Student: The target is an Enterococcus YdhG-like domain-containing protein: MAKKTPPIDTQAYIDQAAPEAQALLSQLAVLLRKMQPTEEKIKWGQPFFFYKERRASIAAYKEHVSVSFSEDLTPEETNQAKNLGYATGQKRVNIRFDQSIPDELLEEMIKKK

The starting antibody Fv is: VH: QVQLVQSGSEVKKPGASVTVSCKASGYIDEDSVVHWVRQAPGQGLEWIGWIILYYDETNYGQKFEDRVSMTRETSISTAYMELRSLRSDDTAVYYCLTELLVGSLEIFYWGQGTLVTVSS VL: DIQMTQSPSTLSASVGDRVTITCRASQTDVFDLAWYQQKPGKAPNILIYKTKTLMNGVPARFSGGGSGTEFTLTISGLQPDDFATYYCQQDLFGRWTFGQGTKVEIK

Computed backbone of the complex, before any changes:
């Protein structure tokens, strides 16, 4: 069913997402919570995970899920992601529905403070 | 720093439409959110809605949802707000503002405002 | 949507006064509350977000408080620069509602 009501928390966001995205979003949420965020909330219709001065957010799109960060990916980070087979955007790593999440890459990006 | 520059004032007749533009200079990213707020002369602030520039996602205030459309052109860092079926009580200054997160800190930048006058 | 009602609509005060503006929500929820100051001919400026957190550069004489459905903005030791209109604003999952405003005028 198409989303008309903003989700109230991360689980509500995942439940409203397309079935193809739900497993990846759940795995990302587990990973991001393991990193011990200081706050987790819905911001701009998406789950946000804050780590003092840094943040990560997750979102589902038509053919992938994304993890977004508080700063632009460096050229080195972009190349690292691409060498592992993940597309990137300005502040994000994109994970197709047929890929697994890149745990170590994502953990290192969050820890950079 | 981000600066928001809005299009110039407009004079419209009842029943017409108006589009106000909001061009950002400085850093704008995939997560940038642009809000639109208006203020009729001598009146308070009224939230119209927001658009997420990259995600092509909008959220409109209940009062406006059947008459407003928000769009954007990412290549020129510009957001647009169209209000249709104008009435005289739509006369107001229309503001855009961007909401940014730096970590957990929320930062807001406002445009200069655009006067839209609706009169016969 | 949650409605925000401010009181008073207009407040007359003198420099040095302590003034308090109240904002009431139509229902309790998990919204964030902000306070804005607006001077004639200018865009609003945010003073306080998340009920009581002062924005950088806002003088310490401004304070926010409240919970549930009742929130306050207090100015301790009113200064000439503080004569302006003040708005509360709720933010529930990105949806905003403003109070109707309180004009603080010189007595």
């Amino acid at each position: 069913m198409a989303k008309k009501t903003p989700p109230i928390d991360t689980q509500a966001y995942i439940d409203q997402a397309a079935p193809e995205a739900q497993a990846l979003l759940s795995q990302l949420a587990v990973l991001l919570r393991k990193m011990q965020p200081t706050e987790e909330k819905i911001k701009w219709g998406q789950p946000f995970f804050f780590y003092k001065e840094r943040r990560a957010s997750i979102a589902a799109y038509k053919e992938h899920v994304s993890v977004s960060f508080s700063e632009d990916l460096t050229p080195e980070e972009t190349n690292q992601a691409k060498n592992l087979g993940y597309a990137t955007g300005q502040k994000r790593v994109n994970i197709r529905f047929d890929q697994s999440i890149p745990d170590e890459l994502l953990e290192e990006m969050i820890k950079k403070k | 720093q981000v600066q928001l520059v809005q299009s110039g004032s407009e004079v419209k007749k009842p029943g017409a439409s108006v589009t106000v533009s909001c061009k950002a200079s400085g850093y704008i990213d995939e997560d940038s959110v642009v809000h639109w707020v208006r203020q009729a002369p001598g009146q308070g602030l009224e939230w119209i809605g927001w658009i997420i520039l990259y995600y092509d996602e909008t959220n409109y205030g209940q009062k406006f949802e059947d008459r407003v459309s928000m769009t954007r052109e990412t290549s020129i860092s510009t957001a647009y707000m169209e209000l249709r079926s104008l009435r005289s009580d739509d006369t107001a200054v229309y503001y855009c503002l961007t909401e940014l997160l730096v970590g957990s800190l929320e930062i807001f930048y406002w445009g200069q405002g655009t006067l839209v006058t609706v009169s016969s | 949507d949650i409605q925000m009602t401010q009181s008073p609509s207009t407040l007359s005060a003198s420099v040095g006064d302590r003034v308090t503006i109240t904002c009431r929500a139509s229902q309790t929820d998990v919204f964030d509350l902000a306070w804005y100051q607006q001077k004639p001919g200018k865009a609003p400026n945010i003073l306080i977000y998340k009920t009581k957190t002062l924005m950088n550069g806002v003088p310490a004489r401004f304070s926010g408080g409240g919970s549930g459905t009742e929130f306050t903005l207090t100015i301790s030791g009113l200064q000439p620069d503080d004569f302006a209109t003040y708005y509360c604003q709720q933010d529930l999952f990105g949806r905003w509602t403003f109070g109707q405003g309180t004009k603080v005028e010189i007595k």

What is the site like?

Tutor: Its strands and loops carry aromatics, including Trp44, Phe48 and Tyr61, among basic residues such as Lys43, Arg55 and Arg92. Numbering is sequential along each chain. Every structure and binding outcome here is computed, not measured.

Student: What comes of heavy-chain asparagine in place of Asp31, glutamine in place of Leu100 and proline in place of Gly103?

Tutor: The starting design, our incumbent, has no reliable pose, so its contacts are unknown. Predicted affinity is about the same, and the pose stays uncertain.

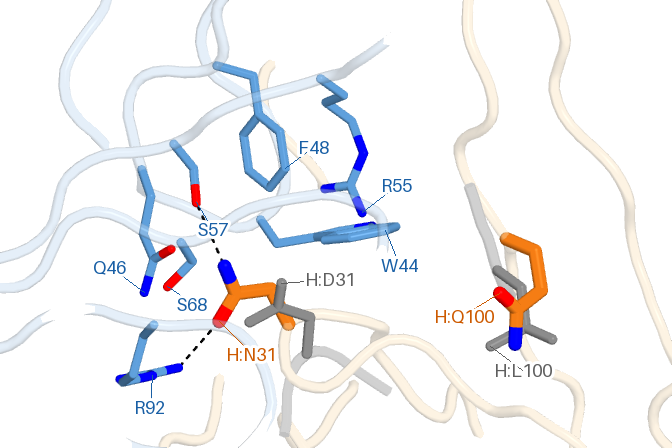
Heavy-chain Asn31 and Gln100 (orange) replace Asp31 and Leu100 (gray), with target Trp44, Arg55 and Arg92 (blue). Only one of the repeated predictions is pictured each time, with dashes for its possible hydrogen bonds; the text follows the consensus of the predictions, so the two can differ.

Student: And methionine in place of heavy-chain Leu101?

Tutor: This CDR-H3 leucine's partners are unknown. Predicted affinity hardly moves, and no clear pose emerges.

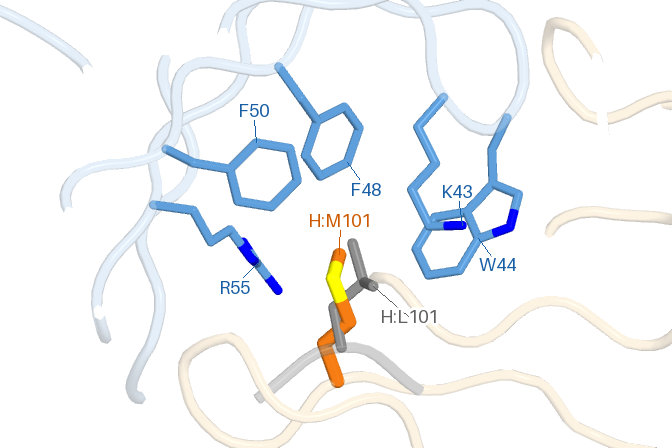
Methionine replaces heavy-chain Leu101, with target Trp44 and Phe48.

Student: Arginine there instead, with phenylalanine in place of light-chain Lys50?

Tutor: Neither original residue has dependable contacts. This variant is expected to be a weaker binder, with no settled pose to explain why.

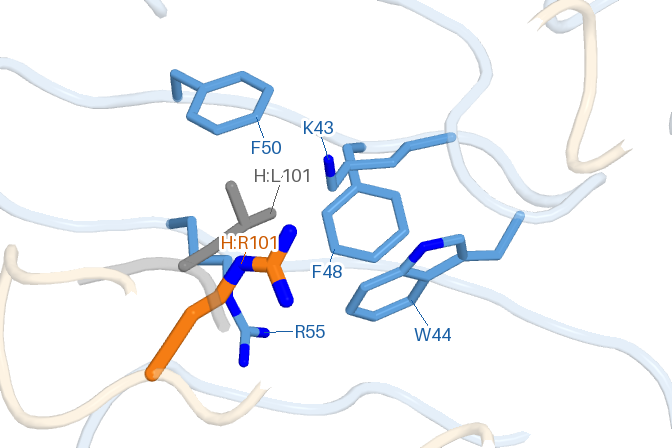
Arginine replaces heavy-chain Leu101, with target Lys43 and Arg55.

Student: Asparagine in place of heavy-chain Asp29?

Tutor: What this CDR-H1 aspartate touches is unclear. Predicted affinity is essentially unchanged and the pose unresolved, so the starting design stays.

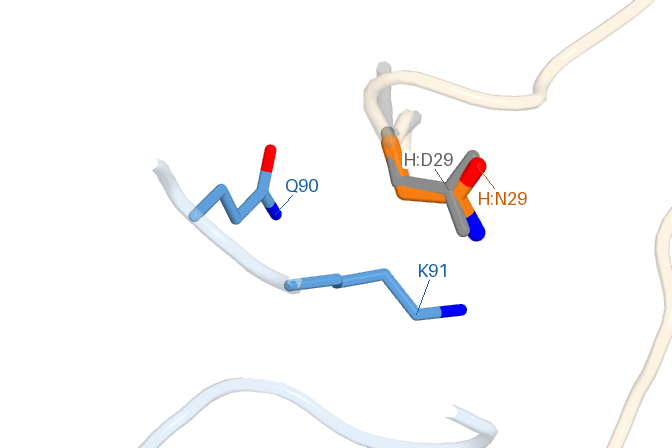
Asparagine replaces heavy-chain Asp29, with target Gln90 and Lys91.

Student: Phenylalanine in place of heavy-chain Ile52?

Tutor: The isoleucine, in CDR-H2, has no assignable contacts. Predicted affinity increases, and this variant becomes the incumbent. A credible pose appears, with Phe52 against target Gln46. The broad ring probably supplies packing surface that isoleucine lacks.

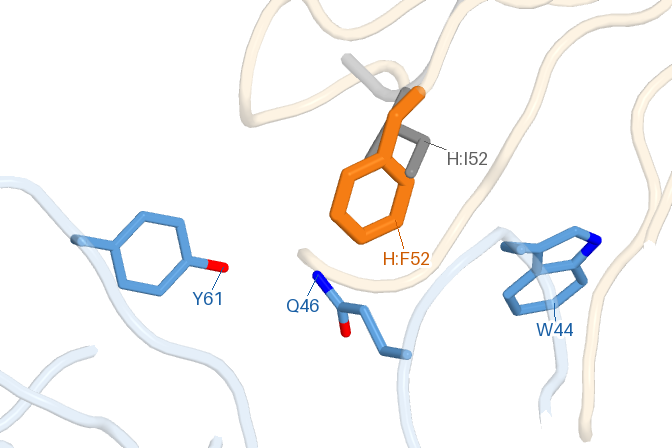
Phenylalanine replaces heavy-chain Ile52, with target Trp44 and Gln46.

Student: What about lysine in place of heavy-chain Tyr27?

Tutor: This CDR-H1 tyrosine lies against target Asp72 and hydrogen-bonds to it and Gln90. Predicted affinity holds level, so the incumbent stays. Lysine forms a salt bridge with Asp72, perhaps offsetting the lost tyrosine contacts, while light-chain Phe93 leaves target Pro6.

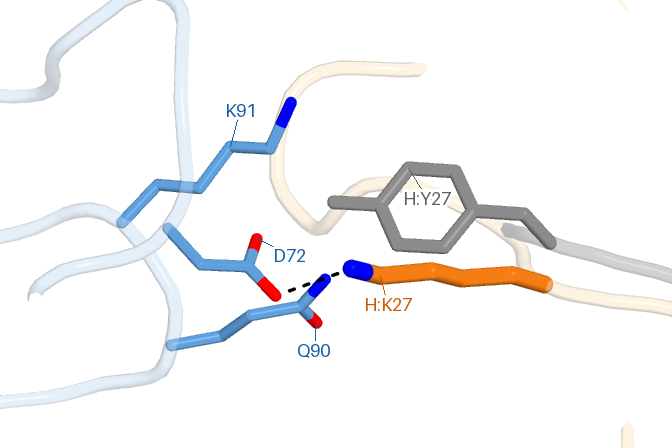
Lysine replaces heavy-chain Tyr27, with target Asp72 and Gln90.

Student: Heavy-chain glutamine in place of Asp29 and tyrosine in place of Glu99, plus leucine in place of light-chain Phe93?

Tutor: Asp29 pairs with target Lys91, Glu99 pairs with target Lys43 and hydrogen-bonds to Trp44, and Phe93 touches target Pro6 and Ile8. Predicted affinity decreases sharply, and the pose becomes unreliable. Removing two acids from a basic site is a plausible cause, though no substitution is isolated.

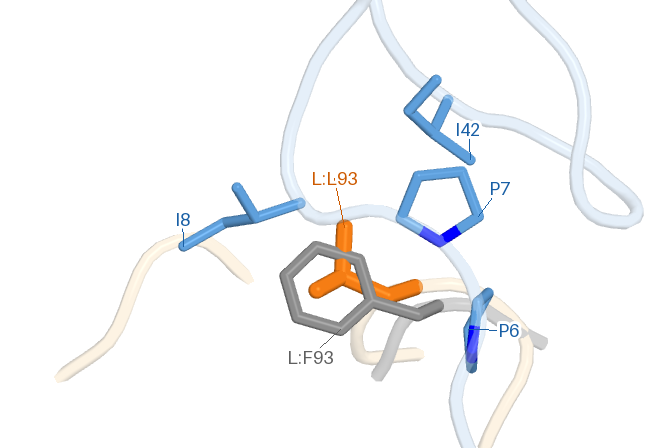
Leucine replaces light-chain Phe93, with target Pro6 and Ile8.

Student: Heavy-chain threonine in place of Tyr27, phenylalanine in place of Asp31 and aspartate in place of Thr58?

Tutor: Tyr27 holds target Asp72 and Gln90, Asp31 forms a salt bridge with target Arg55 and a hydrogen bond with Ser68, and Thr58 has no regular partner. A weaker binder is expected, with no trustworthy pose. Losing those polar CDR-H1 contacts may be responsible.

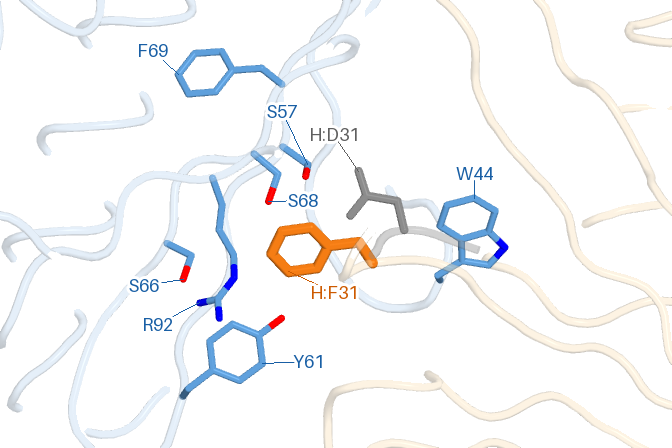
Phenylalanine replaces heavy-chain Asp31, with target Ser68 and Arg92.

Student: Heavy-chain isoleucine in place of Val33 and glutamine in place of Leu101?

Tutor: Both originals rest on target Trp44, and Leu101 also meets Lys43, Phe48, Phe50 and Arg55. This variant is expected to be a much weaker binder, and cannot be placed reliably. Polar glutamine probably suits that aromatic patch poorly, although isoleucine could also crowd Trp44.

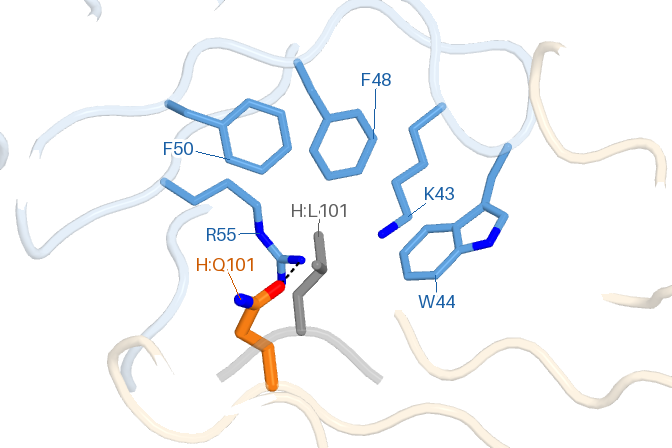
Glutamine replaces heavy-chain Leu101, with target Trp44, Phe48 and Phe50.

Student: Aspartate in place of light-chain Gly94?

Tutor: This CDR-L3 glycine makes no lasting contact. Predicted affinity increases greatly, giving a new incumbent. Asp94 nestles against target Lys43 and Trp44, forming a salt bridge with the lysine and a hydrogen bond to the tryptophan's backbone. One short acid seems to satisfy both groups from a previously idle position.

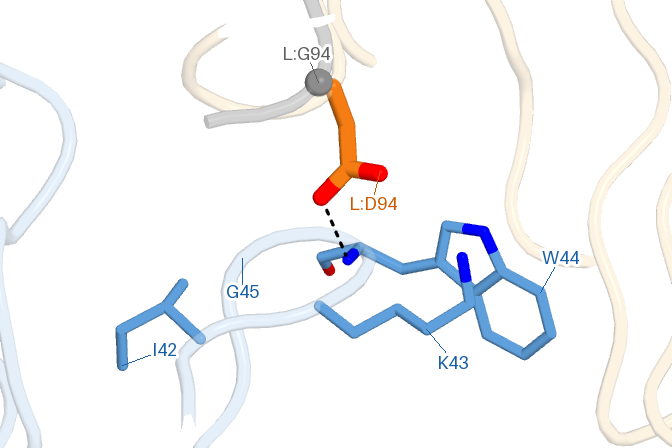
Aspartate replaces light-chain Gly94, with target Lys43 and Trp44.

Student: Heavy-chain serine in place of Asp29 and aspartate in place of Glu30, with tyrosine in place of light-chain Leu92?

Tutor: Asp29 pairs with target Lys91, Glu30's backbone hydrogen-bonds to target Gln90, and Leu92 has no consistent partner. This is expected to be a stronger binder, and all three substitutions carry forward. Ser29 still touches Lys91, Asp30 keeps the backbone bond and adds a salt bridge to target Arg92, and Tyr92 stays unengaged. Heavy-chain Tyr27 gains contacts with target Asp72 and Gln90, and light-chain Phe93 with target Ile42. The shorter acid may fit better, but the credit cannot be divided.

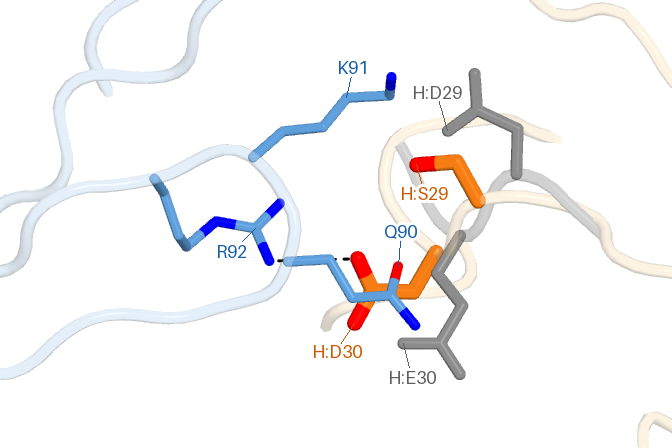
Heavy-chain Ser29 and Asp30 replace Asp29 and Glu30, with target Gln90, Lys91 and Arg92.

Student: Asparagine in place of both heavy-chain Ser32 and light-chain Asp32?

Tutor: The serine grazes target Trp44, and the aspartate target Lys41. Predicted affinity decreases. Heavy-chain Asn32 still brushes Trp44, the light-chain contact fades, and heavy-chain Ser104 loses its hold on target Lys52 and Glu53, suggesting that CDR-H3 shifts.

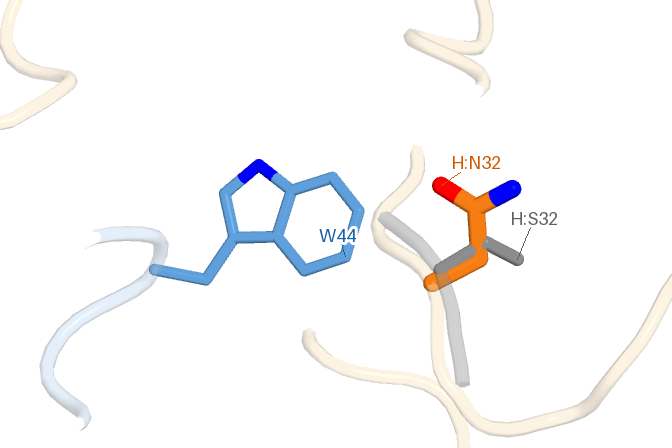
Asparagine replaces heavy-chain Ser32, with target Trp44.

Student: And lysine in place of heavy-chain Ser32, alone?

Tutor: Again, the serine only skims target Trp44. Predicted affinity decreases steeply. Lysine touches Trp44 just as lightly, and the same Ser104 contacts vanish. Both larger residues may disturb CDR-H3, so this position probably needs to stay small.

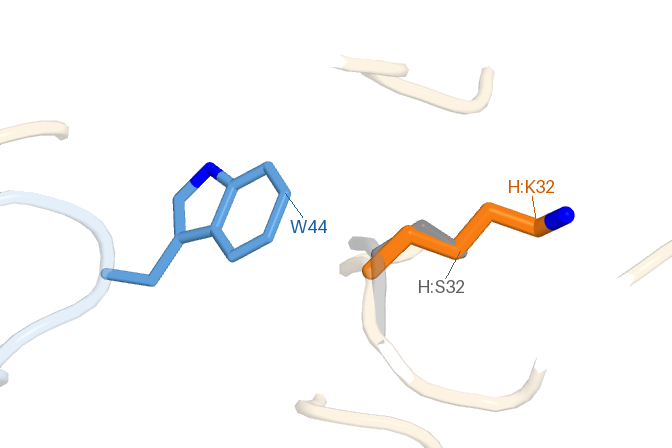
Lysine replaces heavy-chain Ser32, with target Trp44.

Student: Heavy-chain lysine in place of Tyr55 and glycine in place of Asp56?

Tutor: In CDR-H2, Tyr55 leans on target Tyr61, while Asp56 has no stable contact. A stronger binder is expected, and it becomes the incumbent. Lys55 still leans on Tyr61, and Gly56 stays unengaged. Heavy-chain Asp31 and Tyr54 gain hydrogen bonds to target Ser68 and Asn94, respectively, so the pair may let the loops settle better.

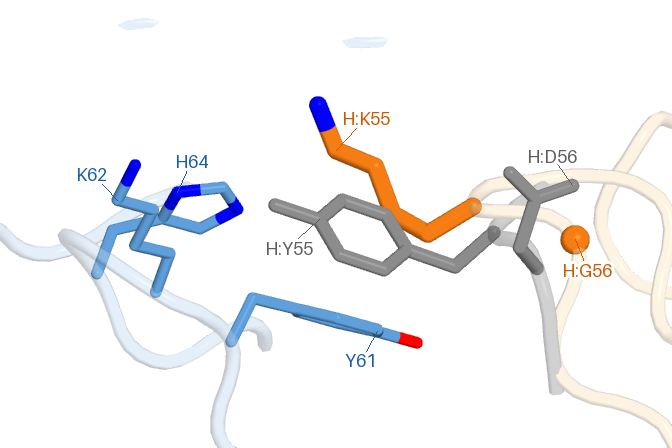
Heavy-chain Lys55 and Gly56 replace Tyr55 and Asp56, with target Tyr61 and His64.

Student: Isoleucine in place of heavy-chain Leu100?

Tutor: The leucine scarcely reaches target Trp44. Predicted affinity is similar, so the incumbent stands. Isoleucine makes no persistent contact, suggesting a peripheral position. Heavy-chain Glu65 and Leu101 lose contact with target Lys3 and Arg55, respectively, at no evident cost.

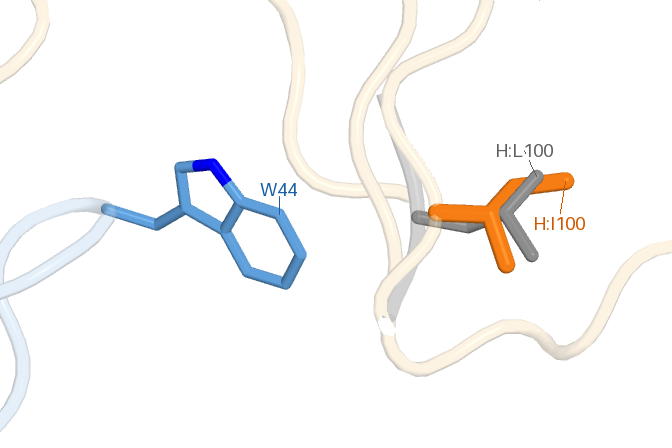
Isoleucine replaces heavy-chain Leu100, with target Trp44.

Student: Alanine in place of heavy-chain Tyr54?

Tutor: The tyrosine sits against target Tyr61 and Arg92 and hydrogen-bonds to His64 and Asn94. The variant is expected to be a far weaker binder. Alanine hardly reaches Tyr61 or Arg92, heavy-chain Asp31 loses target Ser68 and Arg92, and light-chain Phe93 loses target Ile42. A new hydrogen bond from heavy-chain Lys55 to target Ala60's backbone apparently cannot replace the ring and hydroxyl.

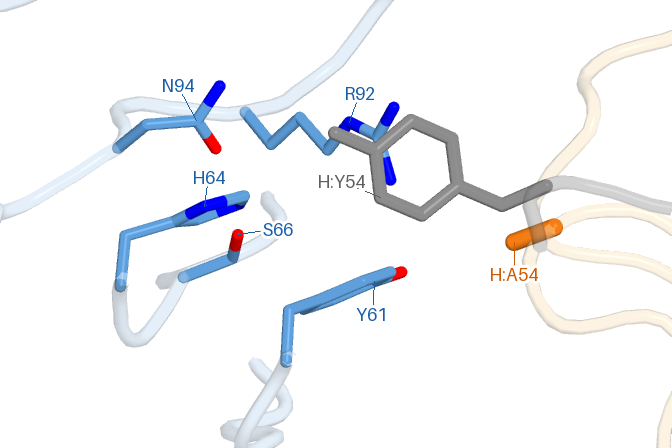
Alanine replaces heavy-chain Tyr54, with target Tyr61, His64, Arg92 and Asn94.

Student: Which design is best overall?

Tutor: The incumbent, with heavy-chain Ser29, Asp30, Phe52, Lys55 and Gly56 and light-chain Tyr92 and Asp94. It has a confidently modelled interface and is expected to be a much stronger binder than the start: VH: QVQLVQSGSEVKKPGASVTVSCKASGYISDDSVVHWVRQAPGQGLEWIGWIFLYKGETNYGQKFEDRVSMTRETSISTAYMELRSLRSDDTAVYYCLTELLVGSLEIFYWGQGTLVTVSS VL: DIQMTQSPSTLSASVGDRVTITCRASQTDVFDLAWYQQKPGKAPNILIYKTKTLMNGVPARFSGGGSGTEFTLTISGLQPDDFATYYCQQDYFDRWTFGQGTKVEIK

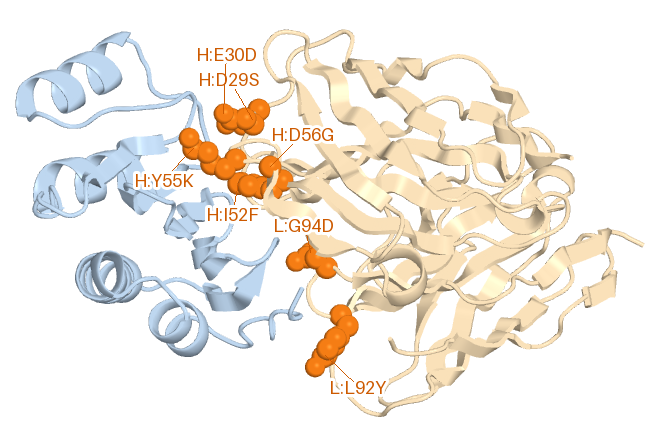
The final complex shows the target in pale blue and the binder in pale orange, with substituted side chains as orange spheres.

Student: What does this target want from a binder?

Tutor: The predictions favor hydrophobic packing around target Trp44, from heavy-chain Val33, Trp50, Phe52 and Leu101. They favor acids facing the basic residues: heavy-chain Glu99 and Glu106 and light-chain Asp94 at target Lys43, heavy-chain Asp30 at Arg92, and heavy-chain Asp31 at both Arg55 and Arg92. Heavy-chain position 54 suits a tyrosine that both packs and hydrogen-bonds, while heavy-chain Tyr27 and Ser104 and light-chain Phe93 extend the interface.

They disfavor enlarging heavy-chain Ser32 or trimming Tyr54. Less certainly, because those substitutions come in combinations, they disfavor polar or charged residues at heavy-chain position 101 and aromatics in place of heavy-chain Asp31 or Glu99.